# Annotated mutants of a nanobody against a bacterial FAS1 domain

The target is a FAS1 domain-containing protein from bacteria.

Target sequence: MKNLILTSALLLSGSAFAGGGSMVPSGNTIASIVANDPNFSTLLAAVQAAGLVDTLNSAGPFTVFAPTNAAFAKIPEADLNALLNDPAQLKALLLYHVVPGRVTAAQVTKLTSAKTVNGANINVSTSGGMVMINDATVTKADVRASNGVIHVIDTVLMP

Starting nanobody, the first reference, numbered sequentially like the target: QVQLVESGGGLVQAGGSLRLSCAASGFTFSNGRMAWYRQAPGKEREWVAAIVLEIDYTRYADSVKGRFTISRDNAKNTVYLQMNSLKPEDTAVYYCNVYYSTGDGPGEDYWGQGTQVTVSA

Predicted structure:
Amino acid sequence: MKNLILTSALLLSGSAFAGGGSMVPSGNTIASIVANDPNFSTLLAAVQAAGLVDTLNSAGPFTVFAPTNAAFAKIPEADLNALLNDPAQLKALLLYHVVPGRVTAAQVTKLTSAKTVNGANINVSTSGGMVMINDATVTKADVRASNGVIHVIDTVLMP
Amino acid sequence: QVQLVESGGGLVQAGGSLRLSCAASGFTFSNGRMAWYRQAPGKEREWVAAIVLEIDYTRYADSVKGRFTISRDNAKNTVYLQMNSLKPEDTAVYYCNVYYSTGDGPGEDYWGQGTQVTVSA
């Protein structure tokens, strides 16, 4: 991961989102949770570069499979930089992490697949009590947001 | 209950244009996508174009890129498919699709009845 991306995400967490001008957030949207957790600084940069902040602040509801910085670190640096500099490709990738509705972990375990807002399916399985999305493991489930649910994953989902 | 009504199909000569409409009701535009699919006789239904309703994110099948444009009018709760430079291989029944969730639980697909498009040589 390039240092500048992490630094930019931290600066945004500290100032731009907390101040919100005259508005105080009454709950935590998916966008706000991503913006305020340093483990999602790369995801935040990607969401900003793809122009999806307003979408993740909208009413939804959505379920987001949110990769951590460690998940992004598994992507070769050159490939990640190419993605971050291609907003159309990046948007398609990020929308592959989003499904409509609040889909809790209990509901996810009843599925074998789900269609994402990208239109492509993710595969759902369980192994050893762990929920798997494609080859990614859900490491923390059912993080509640005002407009949906976040499931934290250890690998970026690739269509 | 989601209801989708397609219109605008018809007979057109190759090189011509048509605009399909899909009027949607019983659907919130906050978490879903709308798409056009088509099915030619004896073939599988295939995806043509999609729009994610809260953002201007559109996608097209390779066979229609540059010729077809998907758009929406949120005030009318309507999605359009502008089809230009039509070819005989575009002949099919065109179906409107909505994929969304009512709130709790996973999304579901909803389909219209279809509208026939016939492109003569």

Every structure and every binding outcome described here was computed; none was measured in an experiment.

## 1. Y57V + D104S

Tyr57 sits in CDR2, the nanobody's second binding loop, where it packed on the target's Lys91, Ala92 and Leu95. Asp104, in the third loop, CDR3, lightly touched the target's Arg102 and Gln107. The double mutant was predicted to bind far more weakly, so the reference stayed. Val57 kept only slight contact with Leu52, Lys91 and Leu95, while Ser104 still grazed Asp104's two neighbors. The smaller, non-aromatic valine probably covered less of the target's surface, although losing the negative charge at 104 may also have contributed.

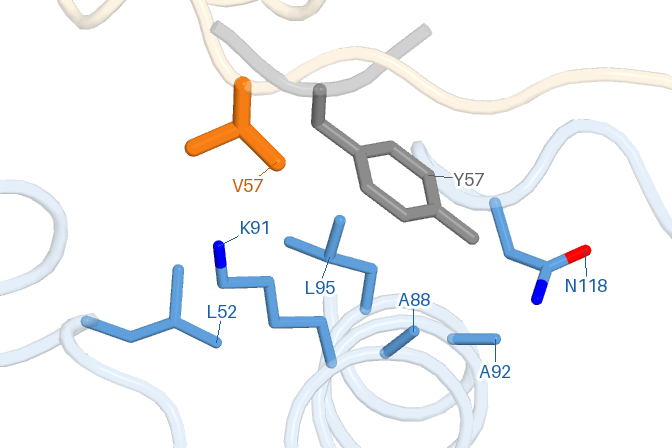
Close-up of Y57V, with the old side chain in gray, the new one in orange and target residues including Lys91, Ala92 and Leu95 in blue. The close-ups each come from a single predicted structure, whose polar contacts are dashed; the text goes by what most predictions agree on, which may be fewer bonds.

## 2. Y100W + D104R

Both mutations fell in CDR3. Tyr100 lightly touched the target's Pro100, and Asp104 again sat beside the target's Arg102 and Gln107. Predicted binding was far weaker than the reference's, which was kept. The nanobody shifted on the target: Arg104 formed a salt bridge with the target's Asp79, but Trp100 had no lasting contact. In CDR1, the first loop, Ser30 and Asn31 lost their hydrogen bonds to the backbone of the target's Gly60 and Pro61. One new salt bridge probably did not repay those losses.

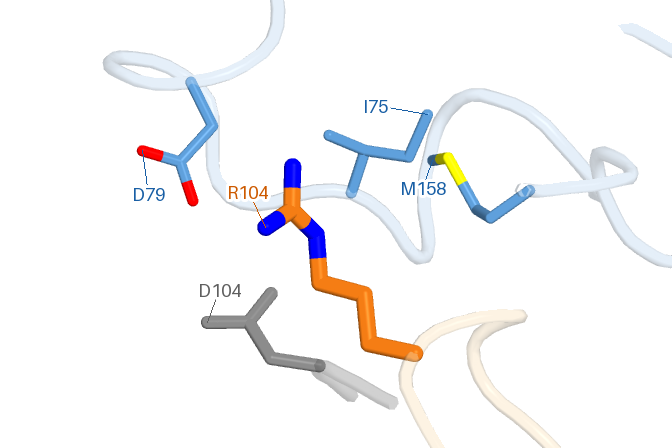
Close-up of D104R, with the old binder laid onto the new pose and the target's Ile75, Asp79 and Met158 drawn.

## 3. Y100H + P106A

Tyr100 was changed again, this time with Pro106, a CDR3 residue in light contact with the target's Pro100, Val103 and Leu111. This mutant, too, was predicted to bind far more weakly, leaving the reference in place. The model could not settle on a reliable docked arrangement, so there are no new contacts to interpret. Since both original residues had only light contacts, the size of the drop is not explained by them.

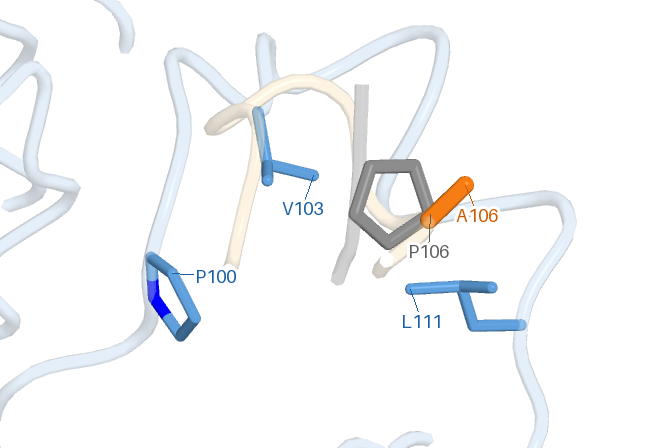
Close-up of P106A, with the variant laid onto the earlier design's pose and the target's Pro100, Val103 and Leu111 drawn.

## 4. S101I + G105R

In the reference, Ser101 of CDR3 packed on the target's Pro100, and Gly105 formed a backbone-to-backbone hydrogen bond with the target's Arg102. With both replaced, binding was predicted to be far weaker, and the reference carried on. No dependable arrangement emerged. Arg105 brought a bulky positive charge close to the target's own Arg102, so repulsion is a plausible cause, but the part played by Ile101 cannot be separated.

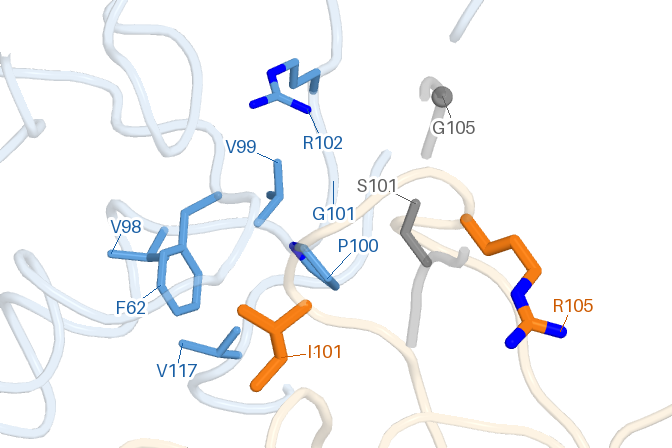
Close-up of S101I and G105R, with the variant laid onto the earlier design's pose and target residues including Pro100 and Arg102 drawn.

## 5. Y99I + G103R

Tyr99 of CDR3 packed on the target's Pro100 and Lys115 and hydrogen-bonded to the backbone of Lys115. Gly103, like Gly105, shared a backbone-to-backbone hydrogen bond with the target's Arg102. The mutant was predicted to bind far more weakly than the reference, which remained. Its docking was too uncertain to read. Isoleucine has neither an aromatic ring nor a hydroxyl group, and Arg103 added positive charge near Arg102; either change could have done the damage.

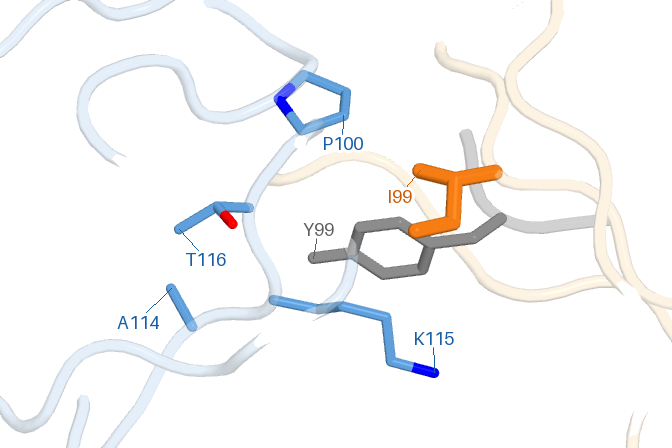
Close-up of Y99I, with the target's Pro100, Ala114, Lys115 and Thr116 drawn.

## 6. I55L + D109S

Ile55 of CDR2 packed on the target's Leu52, Thr55 and Leu95, and Asp109 of CDR3 made a salt bridge with the target's Lys115. Again the prediction was much weaker binding, and the reference did not change. The modelled complex was not trustworthy enough to show replacement contacts. Serine carries no charge and so cannot keep the salt bridge, which may account for much of the loss. Leucine is as greasy as isoleucine but differently shaped, and its effect was not isolated.

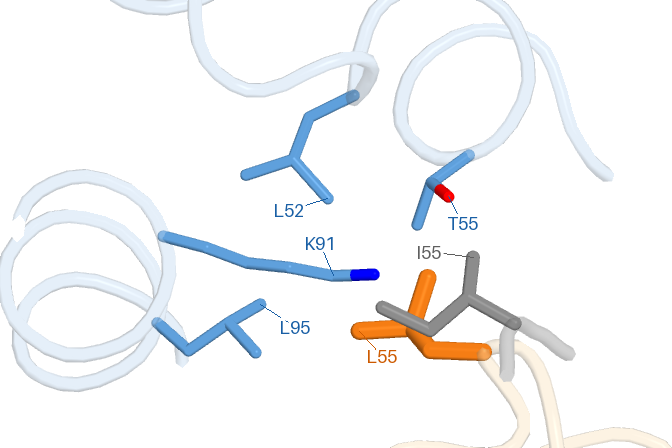
Close-up of I55L, with the target's Leu52, Thr55, Lys91 and Leu95 drawn.

## 7. S101N + G105D

The pair from the fourth mutant returned with different side chains. Ser101 still packed on the target's Pro100, and Gly105 still bonded to the backbone of the target's Arg102. The outcome was a far weaker predicted binder, so the reference held. The model offered no clear docked state. Asp105 carried a charge opposite to Arg102's, yet the mutant did no better than to join the large losses, so charge alone does not explain position 105. Added bulk may matter there.

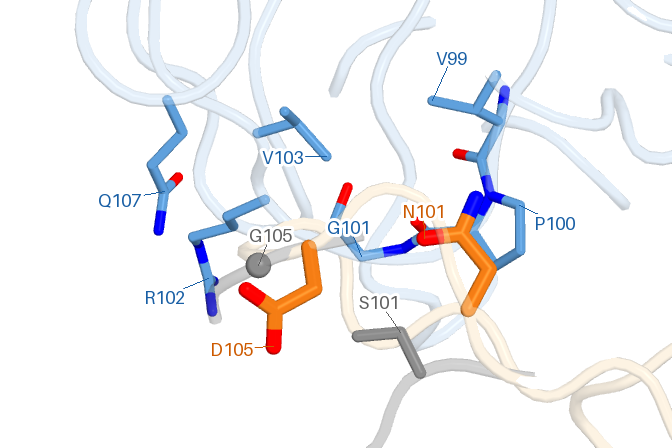
Close-up of S101N and G105D, with the variant laid onto the earlier design's pose and target residues including Pro100, Arg102 and Gln107 drawn.

## 8. Y99E + D109Q

These two CDR3 residues both met the target's Lys115: Tyr99 by packing and a hydrogen bond to its backbone, Asp109 by a salt bridge. Tyr99 also packed on the target's Pro100. The mutant was expected to bind far more weakly, and the reference was retained. Its placement on the target stayed unresolved. The negative charge moved from position 109 to 99, which apparently was no substitute for an aromatic ring at one site and an acid at the other.

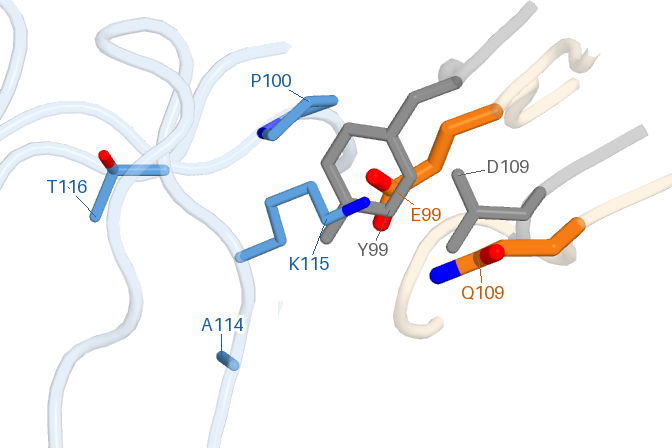
Close-up of Y99E and D109Q, with the target's Pro100, Ala114, Lys115 and Thr116 drawn.

## 9. E54A + Y99F

Glu54 of CDR2 only brushed the target's Ser58, while Tyr99 had the packing and hydrogen bond already described. The mutant was predicted to bind more weakly, a clear loss but not among the largest, and the reference stood. Phe99 still packed on the target's Pro100 and Lys115, but the hydrogen bond to the Lys115 backbone was gone. Ala54 lightly touched Thr55, and the nanobody's Pro106 gained packing on Val103. Phenylalanine lacks tyrosine's hydroxyl, so the missing hydrogen bond is the likeliest reason.

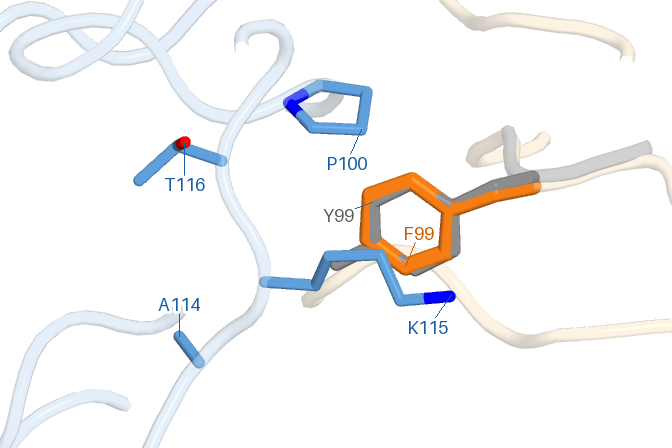
Close-up of Y99F, with the target's Pro100, Ala114, Lys115 and Thr116 drawn.

## 10. I55N + Y57E

Two CDR2 residues changed together: Ile55, packed on the target's Leu52, Thr55 and Leu95, and Tyr57, packed on Lys91, Ala92 and Leu95. Predicted binding fell far below the reference, which was kept. No firm docking was found. Both replacements were polar where the target offers leucines and an alanine, a probable mismatch. Glu57's charge was opposite to that of nearby Lys91, but this evidently did not rescue the pair.

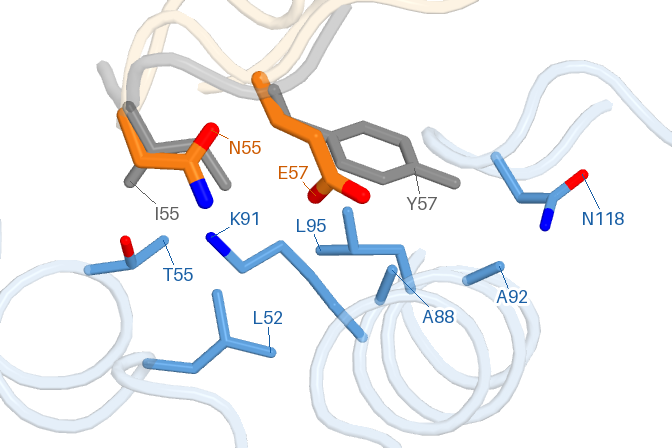
Close-up of Y57E and I55N, with the variant laid onto the earlier design's pose and target residues including Leu52, Lys91 and Leu95 drawn.

## 11. V52A + G103S

Val52 of CDR2 had light contact with the target's Val117, and Gly103 held its backbone-to-backbone hydrogen bond with the target's Arg102. This mutant was predicted to bind far more weakly, with no change of reference. The model gave no reliable contacts for either new residue. Both changes were small in size, and nothing in the contacts shows which one mattered.

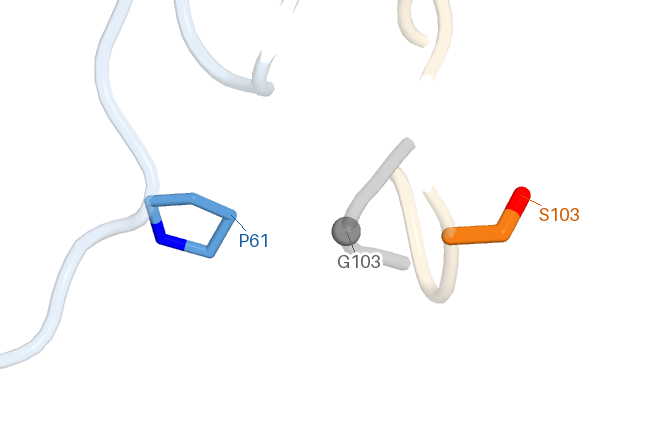
Close-up of G103S, with the target's Pro61 drawn.

## 12. S30R + Y57Q

Ser30 of CDR1 hydrogen-bonded to the backbone of the target's Gly60, and Tyr57 packed on Lys91, Ala92 and Leu95. Much weaker binding was predicted, and the reference survived. The docked position could not be pinned down. Glutamine is polar and lacks an aromatic ring, so it probably suited Ala92 and Leu95 poorly; the effect of Arg30 remains unknown.

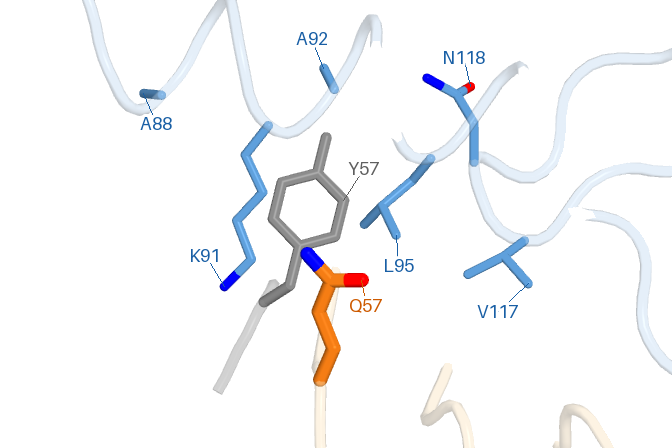
Close-up of Y57Q, with target residues including Lys91, Ala92 and Leu95 drawn.

## 13. R33G + Y57R

Arg33 of CDR1 packed on the target's Gly119 but also lay near Lys115, a residue of like charge. Tyr57 had its usual packing on Lys91, Ala92 and Leu95. The mutant was predicted to bind far more weakly, so the reference continued. Its docking was again unclear. Arg57 placed a positive charge near Lys91, a likely source of repulsion, while glycine removed all of Arg33's side-chain packing.

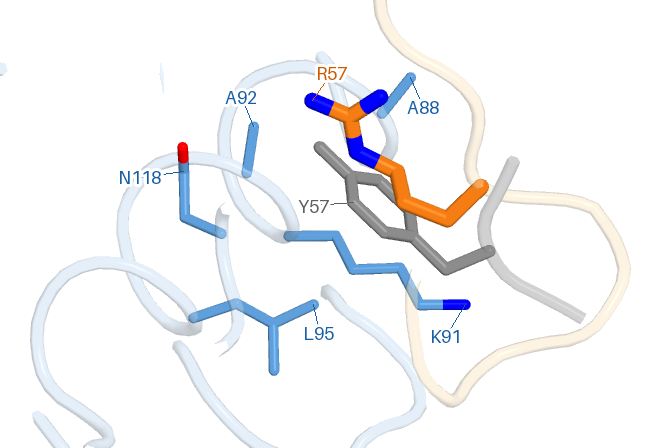
Close-up of Y57R, with target residues including Lys91, Ala92 and Leu95 drawn.

## 14. S30F + Y57F

The same two positions as in the twelfth mutant, Ser30 with its hydrogen bond to the Gly60 backbone and Tyr57 with its packing on Lys91, Ala92 and Leu95, both became phenylalanine. This mutant was predicted to bind more tightly and became the new reference. Phe57 kept all three packing contacts, whereas Phe30 had no steady partner and the Gly60 bond was lost. Val52 gained packing on the target's Leu95, and Pro106 on Val103. Keeping an aromatic ring at 57 probably helped preserve that patch, though the two mutations were not separated.

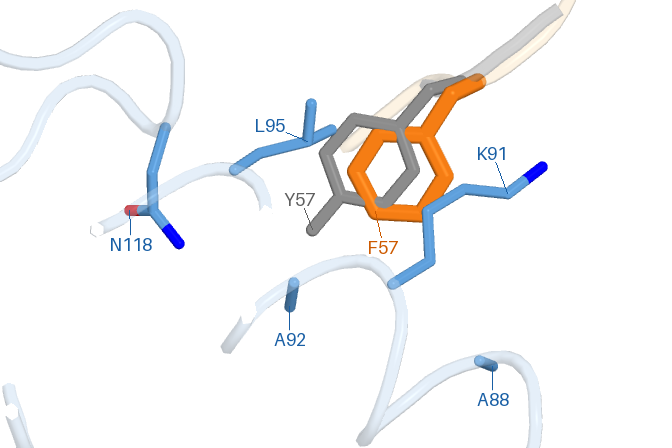
Close-up of Y57F, with target residues including Lys91, Ala92 and Leu95 drawn.

## 15. F57I + R59S

Phe57 now packed on the target's Lys91, Ala92 and Leu95, and Arg59, also in CDR2, lightly touched Ala92 and Asn118. The mutant was predicted to bind more weakly, and the reference with Phe57 remained. Ile57 packed only on Lys91, and Ser59 made no lasting contact. Isoleucine is greasy but not aromatic, and serine is much shorter than arginine, so reduced coverage is the likely cause at both sites.

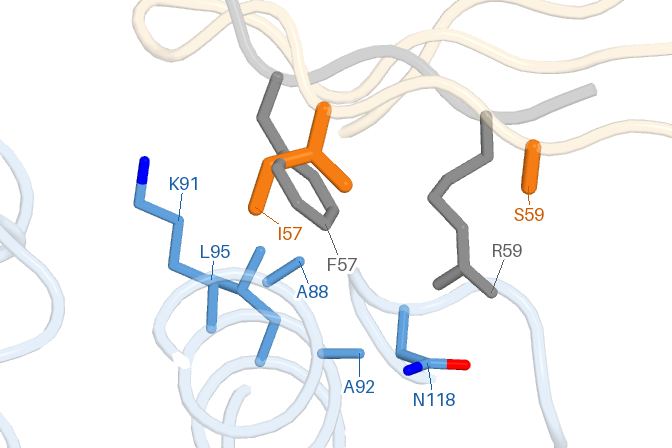
Close-up of F57I and R59S, with target residues including Lys91, Ala92 and Asn118 drawn.

## 16. E54F + I55V

In this reference Glu54 had no steady contact, and Ile55 only lightly touched the target's Leu52 and Thr55. The double mutant was predicted to bind more tightly and took over as the reference. Phe54 packed on the target's Thr55, Phe62 and Val117, while Val55 packed on Leu52 and Thr55. Asp56's backbone gained a hydrogen bond to Lys91, although Val52 and Pro106 lost the packing gained earlier. Swapping a charged side chain for a large greasy one beside Phe62 and Val117 probably helped.

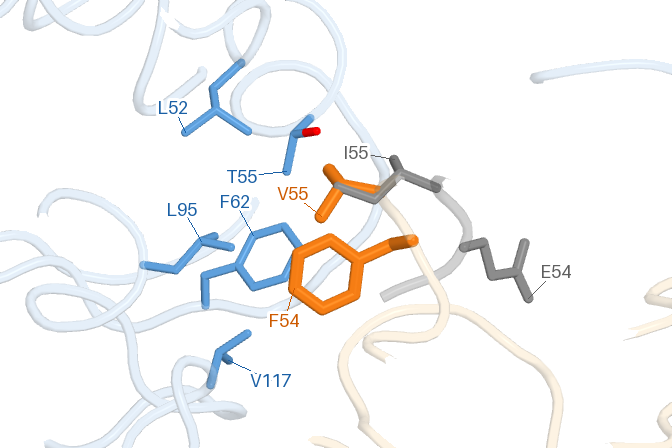
Close-up of I55V and E54F, with the target's Leu52, Thr55, Phe62, Leu95 and Val117 drawn.

## 17. N31L + G103Y

Asn31 of CDR1 packed on the target's Gly60, Phe62 and Pro100 and hydrogen-bonded to the Pro61 backbone. Gly103 kept its backbone-to-backbone bond with Arg102. Binding was predicted to be far weaker, and the reference was unchanged. No convincing docked form appeared. Leucine cannot make a side-chain hydrogen bond, which may explain part of the loss; Tyr103's bulk may explain the rest.

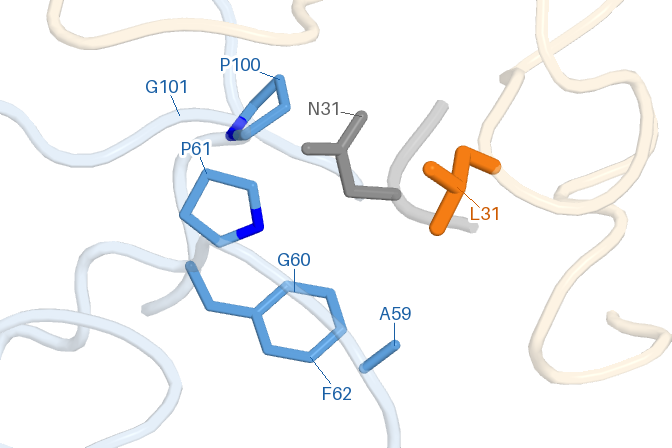
Close-up of N31L, with target residues including Gly60, Pro61 and Phe62 drawn.

## 18. F30S + G32A

Neither CDR1 residue, Phe30 nor Gly32, had a steady target contact. The mutant was predicted to bind more tightly and replaced the reference. Ser30 regained the hydrogen bond to the target's Gly60 backbone and packed on Gly60, while Ala32 still touched nothing steadily. Phe57 lost its packing on Lys91. The small, polar serine probably suited the exposed Gly60 backbone better than phenylalanine, but any contribution from Ala32 is not visible in the contacts.

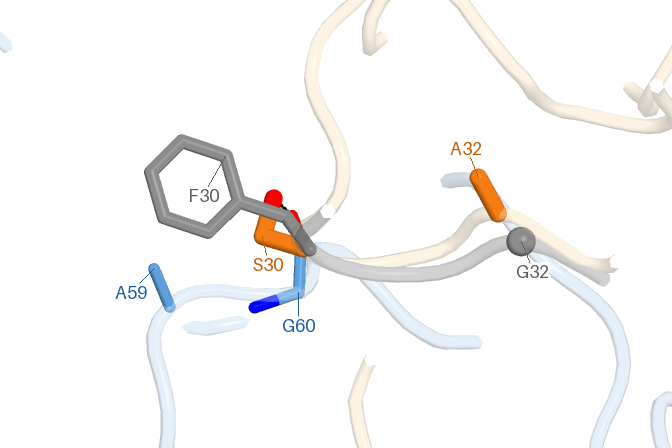
Close-up of F30S and G32A, with the target's Ala59 and Gly60 drawn.

## The best design

The last mutant was the overall best, predicted to bind far more tightly than the starting nanobody. It differs from it by G32A, E54F, I55V and Y57F; position 30 is serine again.

Best design: QVQLVESGGGLVQAGGSLRLSCAASGFTFSNARMAWYRQAPGKEREWVAAIVLFVDFTRYADSVKGRFTISRDNAKNTVYLQMNSLKPEDTAVYYCNVYYSTGDGPGEDYWGQGTQVTVSA

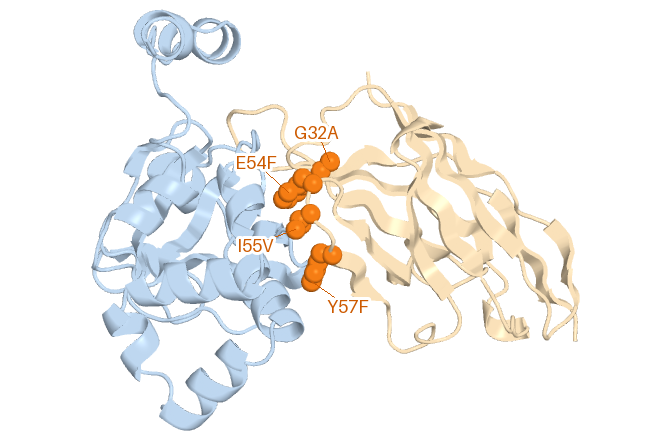
The whole complex, with the target in pale blue, the binder in pale orange and the side chains that differ from the start as orange spheres.

## What this target wants from a binder

The predictions favor a greasy CDR2 against the target's Leu52, Thr55, Phe62, Leu95 and Val117. Phenylalanine at 54 and valine at 55 were favored as a pair. Position 57 favors an aromatic ring: tyrosine served and phenylalanine was in the best design, while valine, isoleucine, glutamine, glutamate and arginine all appeared in weaker mutants, each with a partner mutation. Arg59, near Asn118, is also worth keeping, though its loss was tested only alongside F57I.

In CDR1, small polar side chains suit the exposed backbone of the target's Gly60 and Pro61: serine at 30 and asparagine at 31. In CDR3, Tyr99 offers both a ring and a hydroxyl group, and even phenylalanine there came with weaker predicted binding. An acid at 109 can pair with the target's Lys115; neither serine nor glutamine can do so with a charge.

Glycine is the safest choice at 103 and 105, beside the target's Arg102, since every larger residue tried at either position accompanied a large predicted loss. Ser101 is best left alone too, though it was only ever changed together with Gly105. Above all, the predictions advise against polar or charged side chains on the greasy CDR2 patch, added positive charge near Lys91 or Arg102, and the loss of Asp109's negative charge. Because the mutations came in pairs, most of these lessons remain likely rather than proven.